# Nanobody design against a Clostridium innocuum PTS EIIA domain

The target was the PTS EIIA type-2 domain-containing protein from Clostridium innocuum.

Target sequence: MSMEDVIVKQCILLKKDVQSKEDALHMLADCLNEEAYITDPSAFLKDIHKREEEFCTYVGHETAIPHAISNCVSKAGIAFLRSDKAFQYGSSDETVKLLFMLAIPKDSNEQHLRMLSSLATKLMHKEFREQLLNAKSISDVYEILMLH

Starting nanobody, numbered sequentially along the chain: EVQLVESGGGLVEAGGSLRLSCVASGLTDGDTLLAWFRQVPGQEREFVSHITEGDAGTYYADSVKGRFTISRDNAKNAMYLQMNELKPDDTAVYYCAALKVYRDRGGHLIIKWFWGQGTQVTVSS

Computed backbone of the complex, before any changes:
């Protein structure tokens, strides 16, 4: 399983700003629901928040990867949001411009874990983050994610 | 529990070389990504290099590519960073890191980085 198997192109959102972390999470969950990756965005977001309580999903360099295994997930999917204006994310002064939401089904396997590991690894690469930040269109973002 | 111990840092003149070592314990399998990061005071940790299973899985930040070489000795649970052609801009605290992705007891999916204490590298002009 590779990134190309799970990236939801319709859920690549490029925004000038977002009002809050919660608004960003809702936009991504609603999109995954519209594309039939999850069945209940409110229930999925509860699972996202339970996961956040264990360990914040901020991974540094204005990037976060909210994720959850949930009964609400019909098939594994990744939604992406970029905000030109950084927004508050963690309980500290951590701000985010790049947000990846990962919906993982309850019967997930080692391939899902390796996909998440691969994404977390790529996000440590400055070049990868800069490509995402400088991308001019949804299609450009999709190509960047598909090639990695 | 995962523990990472770095060694090999020191003071070196520009153009010189150093070899960093990281001994890891508490790793349960070979799926763990091992990496080097570095940090200058007042900045976030910067990625330097990582290695996955086998030597074919190496990757380098552009700033060190061609000068630094990462390697791994699974029998010794050790990772190495050979640093050649050192520049003053390479001055930093270097950290060994391990990335694990696993399920906890509650069934939650966890991404966690484990960090060593760091070793200082100082490159004089």
């Amino acid at each position: 399983m590779s990134m190309e198997d799970v990236i939801v192109k319709q859920c690549i959102l490029l925004k000038k700003d977002v009002q809050s972390k919660e608004d960003a999470l809702h936009m991504l969950a609603d999109c995954l629901n519209e594309e039939a990756y999850i069945t209940d965005p409110s229930a999925f977001l509860k699972d996202i928040h339970k996961r956040e309580e264990e360990f914040c999903t901020y991974v540094g360099h204005e990037t976060a990867i909210p994720h959850a295994i949930s009964n609400c997930v019909s098939k594994a999917g990744i939604a992406f949001l970029r905000s030109d204006k950084a927004f508050q994310y963690g309980s500290s002064d951590e701000t985010v411009k790049l947000l990846f939401m990962l919906a993982i089904p309850k019967d997930s396997n080692e391939q899902h874990l390796r996909m998440l590991s691969s994404l977390a690894t790529k996000l440590m690469h400055k070049e990868f983050r800069e490509q995402l930040l400088n991308a001019k269109s949804i299609s450009d973002v999709y190509e960047i994610l598909m090639l990695h | 529990e995962v523990q990472l111990v770095e060694s090999g840092g020191g003071l070196v003149e520009a153009g010189g070389s150093l070899r960093l070592s990281c001994v890891a314990s508490g790793l349960t399998d070979g799926d763990t990504l091992l990496a080097w990061f570095r940090q200058v005071p007042g900045q976030e940790r910067e990625f330097v290099s990582h290695i996955t299973e086998g030597d074919a899985g190496t990757y380098y930040a552009d700033s060190v590519k061609g000068r630094f070489t990462i390697s791994r000795d699974n029998a010794k649970n050790a990772m190495y960073l050979q640093m050649n052609e050192l520049k003053p801009d390479d001055t930093a605290v270097y950290y060994c890191a391990a990335l694990k992705v696993y399920r906890d007891r509650g069934g939650h999916l966890i991404i966690k980085w484990f960090w060593g204490q760091g070793t200082q590298v100082t490159v004089s002009s």

All structures and effects on binding here are a model's predictions, plausible but not measured.

## Around target H125, E54 and R114

The first variant combined Y59->L in CDR2 with K112->W in CDR3. The binder's Y59 had rested on target H125, and its K112 on target F55. The pair was predicted to bind far worse than the starting design, which remained the reference. No reliable binding pose emerged, so the loss could not be traced to either mutation.

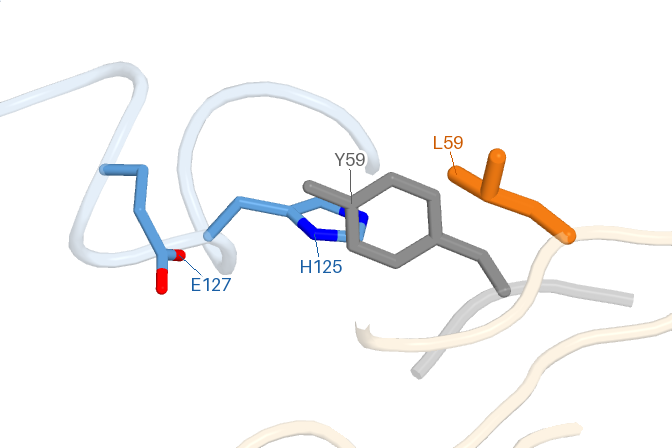
Y59->L near target H125 and E127, with the old side chain in gray, the new one in orange and target residues in blue. These views use one predicted model apiece and draw its polar contacts as dashes; the text goes by what most predictions agree on, which may be fewer bonds.

D104->N changed a CDR3 aspartate that sat close to the like charge of target E54. It was predicted to boost binding and became the reference. The asparagine only grazed E54, and binder L109 lost its packing on target H67. Removing the repulsion between two carboxylates, with little change in size, was the likely benefit.

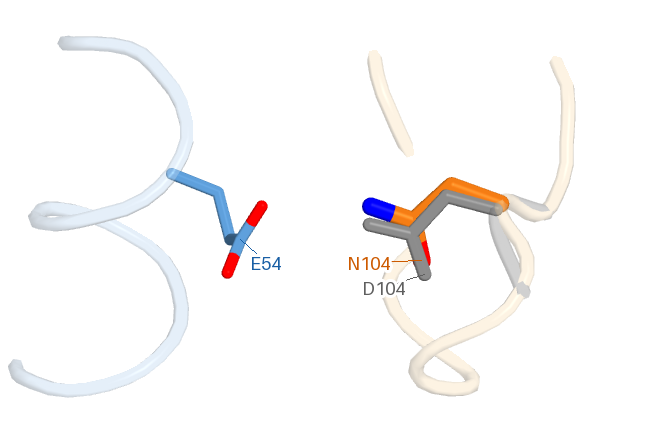
D104->N beside target E54.

Next, D31->G in CDR1 was paired with L99->S in CDR3. Binder D31 had formed a salt bridge with target R114, while L99 had brushed target S117, A120 and T121. Binding was predicted to diminish sharply, and the model could not place the nanobody with confidence. Losing the charge pair, losing the leucine's hydrophobic bulk, or both could have been responsible.

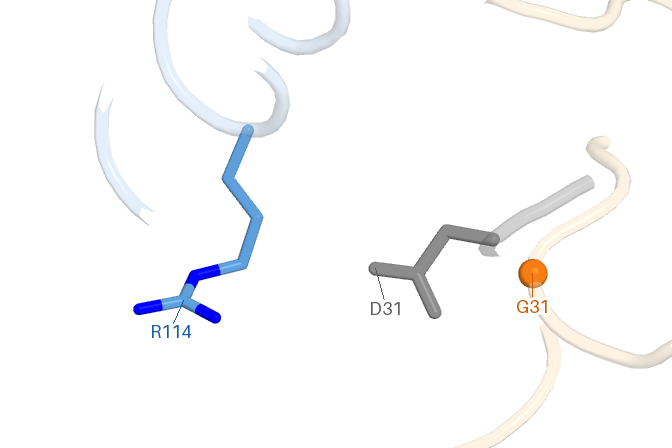
D31->G near target R114.

## CDR3 beside target I69 and R51

G107->S added a side chain to a CDR3 residue that had only slight contact with target I69. This was predicted to be deleterious. The serine made no more contact than the glycine had, and binder V101 lost its packing on target L116. The loop may have needed a backbone shape that glycine adopts more easily.

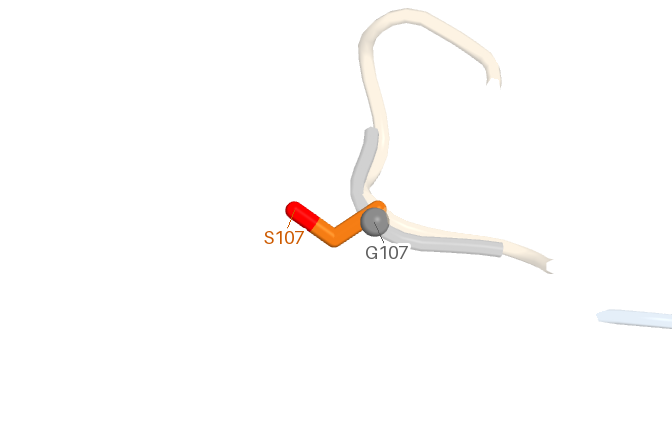
G107->S, with no target residue close enough to be drawn.

I110->V shortened a CDR3 side chain that had lain against target R51. The variant was predicted to bind worse. The valine packed on target F55 instead, and binder H108 also lost its packing on R51. Isoleucine's extra carbon probably helped keep this stretch of the loop seated on the arginine.

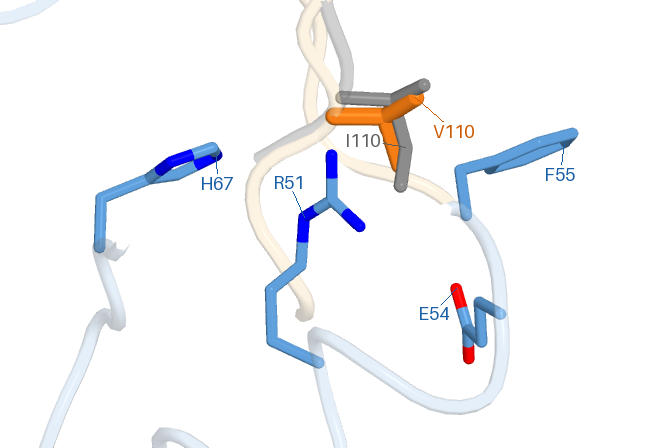
I110->V among target R51, E54, F55 and H67.

## The T121 helix, H125 and the R51–E54 patch

One variant joined L33->R in CDR1 with R103->N in CDR3. Binder L33 had packed on target T121, and R103 had hydrogen-bonded to the backbone and side chain of target S108. Together they were predicted to diminish binding. R33 packed on target S117 and S118 and bonded to the backbone of target R114, but also came near its positive charge. N103 merely grazed target I69. Elsewhere, binder D31 and L99 gained contacts with S117, and binder E44 another hydrogen bond to target H61. The repulsion or the lost S108 bonds may have outweighed these gains.

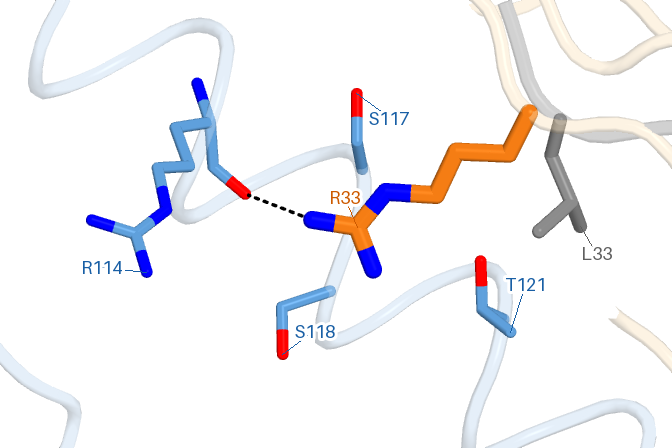
L33->R near target R114, S117, S118 and T121.

N104->R replaced the asparagine that skimmed target E54. The model predicted worse binding. The arginine did form a salt bridge with E54, and binder L99 gained packing on target A120, but binder H108 came away from both R51 and E54. The long side chain seemed to gain its charge pair at a neighbour's expense.

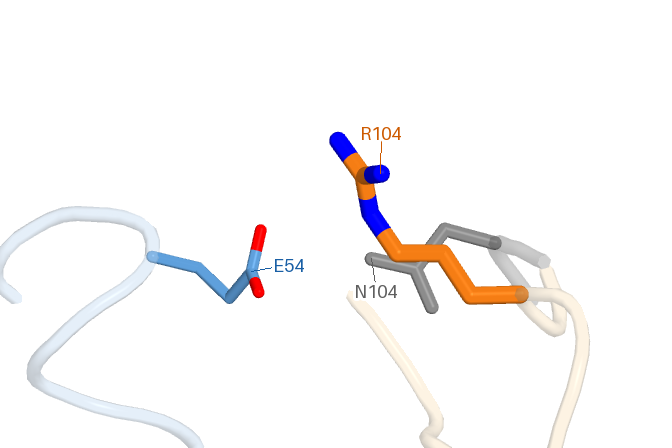
N104->R beside target E54.

Y59->R exchanged the CDR2 tyrosine lying on target H125, and was predicted to be deleterious. The arginine still packed there, and binder E44 gained a hydrogen bond to target H61, but binder H50 lost its packing on H125. An aromatic ring at 59 may have organized the residues around that histidine better than a flexible chain did.

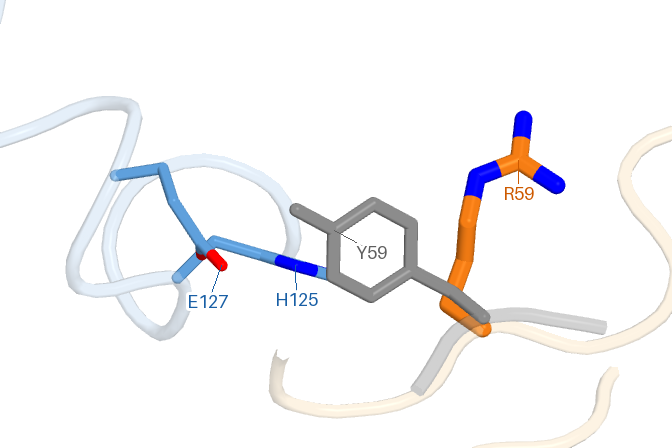
Y59->R near target H125 and E127.

N104->S was then combined with I111->D in CDR3. Binder N104 had scarcely reached target E54, whereas I111 had packed on target I65, H67 and L116. The combination was predicted to bind better and became the reference. S104 hydrogen-bonded to E54, and D111 formed a salt bridge with target R51 while still touching L116, although binder L109 lost its own contact with L116. Each new side chain found a complementary polar partner, which plausibly repaid the lost hydrophobic packing. Neither mutation was tested alone.

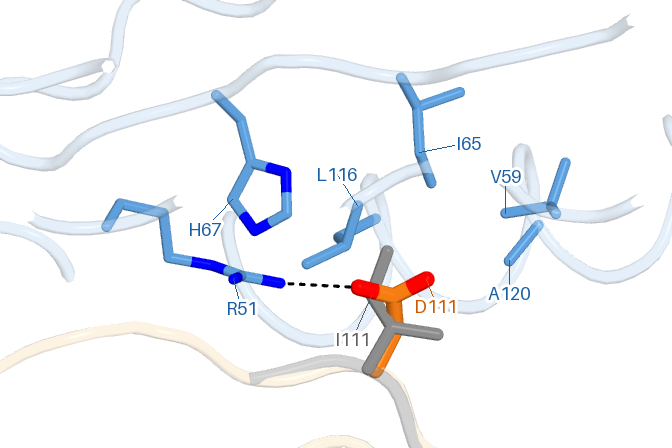
I111->D among target R51, I65, H67 and L116.

L33->I and S104->K altered the leucine on target T121 and the serine bonded to target E54. They were predicted to diminish binding greatly. I33 still packed on T121 and K104 made a salt bridge with E54, but binder I110 lost packing on E54, and framework E44 lost its bond to the backbone of target H61. As with arginine, a long cation at 104 may have displaced its neighbours, though the branched isoleucine could also have been at fault.

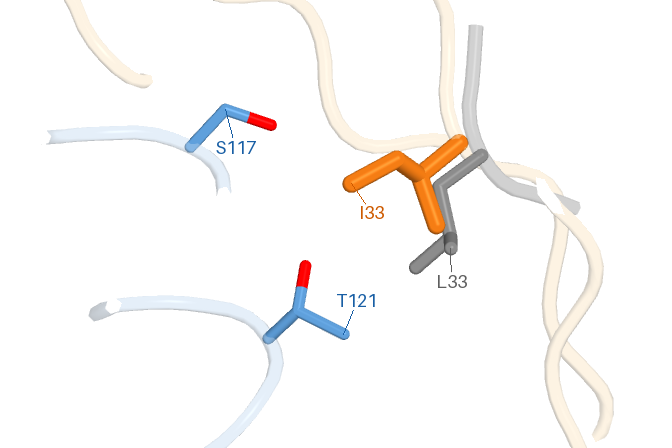
L33->I near target S117 and T121.

## CDR3 across target S108, E54 and F55

R103->Y replaced the arginine that packed on target S108 and hydrogen-bonded to it. This was predicted to be neutral, and the reference kept its arginine. The tyrosine packed on target I69 and L113, and binder L109 regained target L116. Hydrophobic contact apparently made up for the lost hydrogen bonds.

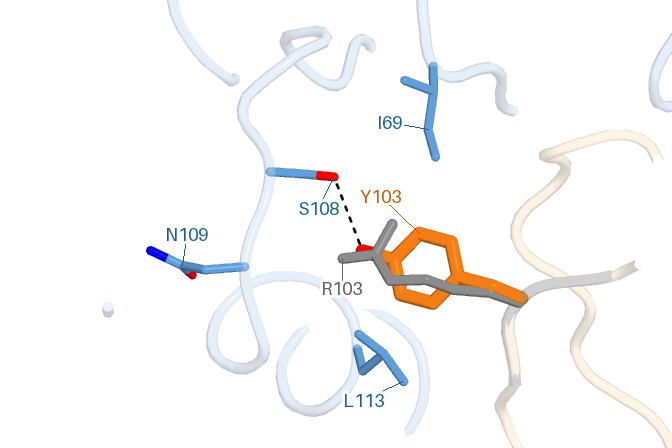
R103->Y among target I69, S108, N109 and L113.

Another variant carried H108->N and W113->M, both in CDR3. Binder H108 had packed on target K50, R51 and E54, and W113 on target M124. The pair was predicted to be beneficial and was carried forward as the reference. N108 stayed against R51 and hydrogen-bonded to E54. M113 kept the contact with M124, which binder L33 and L99 now also reached, and L99 packed on target A120 too. The amide probably suited the glutamate, and the slimmer methionine may have let the leucines close in, but their contributions were not separated.

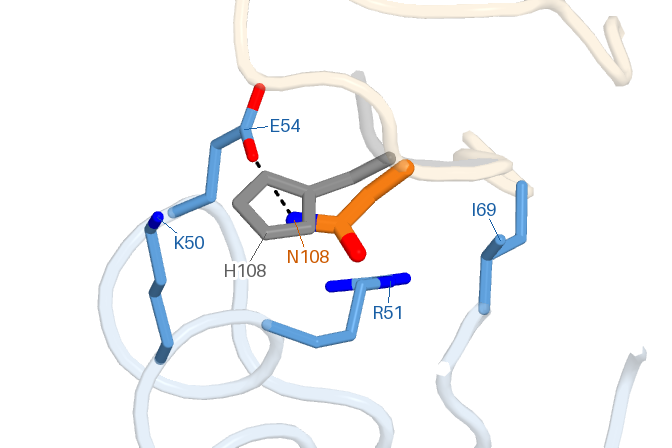
H108->N near target K50, R51, E54 and I69.

L109->I was tried with K112->R. Binder L109 had made backbone hydrogen bonds to target R51 and H67 and packed on target I69, I104, H112 and L113, while K112 lay on target F55. Binding was predicted to stay about the same, so neither mutation was kept. I109 preserved those contacts and added target L116, and R112 stayed on F55. Binder R103 gained packing on target L113, while H50 lost its packing on target H125. These conservative swaps seemed to yield an equivalent fit.

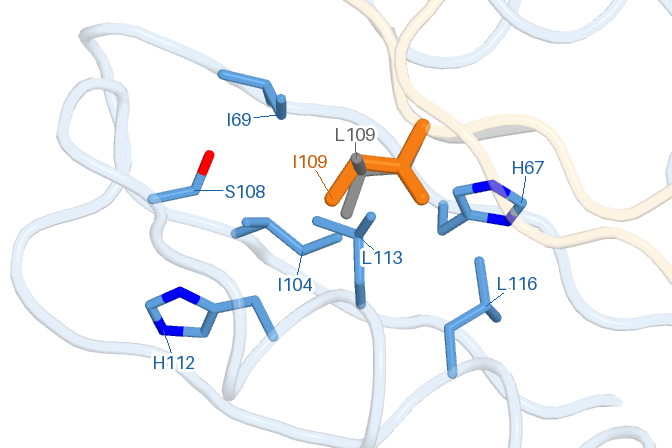
L109->I among target H67, I69, I104, H112, L113 and L116.

R103->Y was revisited in the reference now containing N108 and M113, where the arginine still made its hydrogen bonds to target S108. This time it was predicted to bind far worse. The tyrosine again packed on target I69 and L113 and even bonded to S108, though not to its backbone, and binder E44 gained a bond to target H61. These contacts did not explain the size of the loss, but tolerance for tyrosine appeared to depend on the rest of CDR3.

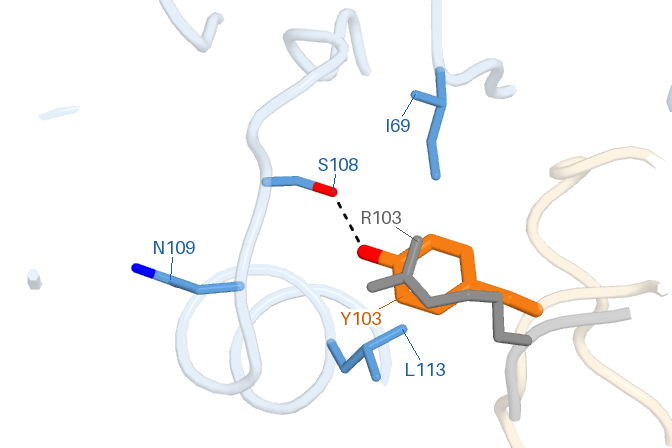
R103->Y near target I69, S108, N109 and L113.

K112->R on its own changed the lysine resting on target F55. It was predicted to be neutral and was not adopted. The arginine packed on F55 too, suggesting that either long side chain could cover the ring.

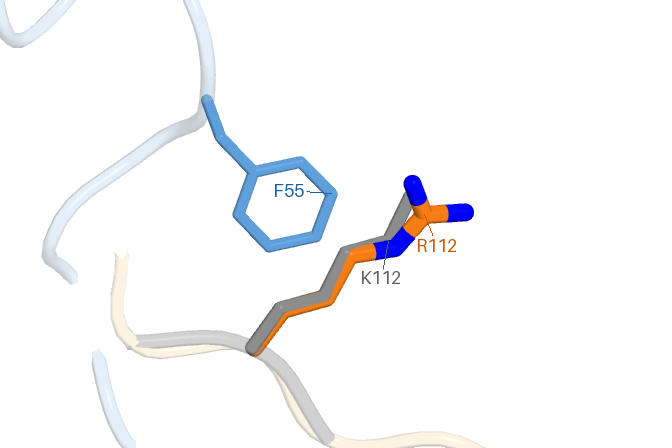
K112->R beside target F55.

## What the target wants from a binder

The best design carried D104->S, H108->N, I111->D and W113->M. It was predicted to bind far better than the starting nanobody, with a confidently modelled interface.

Final sequence: EVQLVESGGGLVEAGGSLRLSCVASGLTDGDTLLAWFRQVPGQEREFVSHITEGDAGTYYADSVKGRFTISRDNAKNAMYLQMNELKPDDTAVYYCAALKVYRSRGGNLIDKMFWGQGTQVTVSS

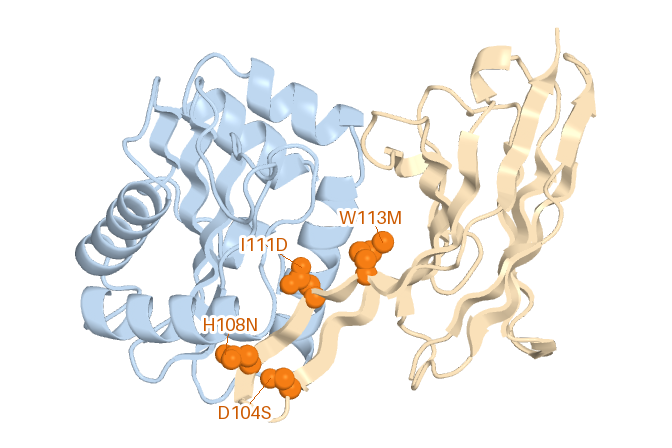
The final complex, with the target in pale blue, the binder in pale orange and the side chains that differ from the start as orange spheres.

At the target's R51–E54 patch, the predictions favored compact polar partners: binder S104 and N108 hydrogen-bonding to E54, and D111 pairing with R51, with I110 packed alongside. Only the removal of the negative charge at 104 was shown to help in isolation. Aspartate there was disfavored, as were variants with arginine or lysine, despite their salt bridges.

Elsewhere the predictions favored mostly hydrophobic cover. Binder L33, L99 and M113 gathered around target M124, while Y59 lay on target H125. Leucine or isoleucine at 109 filled the site by target I69 and L113, its backbone bonded to R51 and H67. Lysine or arginine at 112 covered target F55, and arginine at 103, bonded to target S108, was the more dependable choice.

Several contacts persisted but were never varied: binder F37 and F47 on target M124, H50 on target T121 and H125, E44 and R45 at target H61, D62 at target E127, and V101 on target L113, L116 and S117. Binder D31 ended near the like charge of target E110, without its original salt bridge, so its role remained unclear.

The predictions argued against serine at 107, valine at 110 and arginine at 59, and against trusting any new contact that loosens those of its neighbours.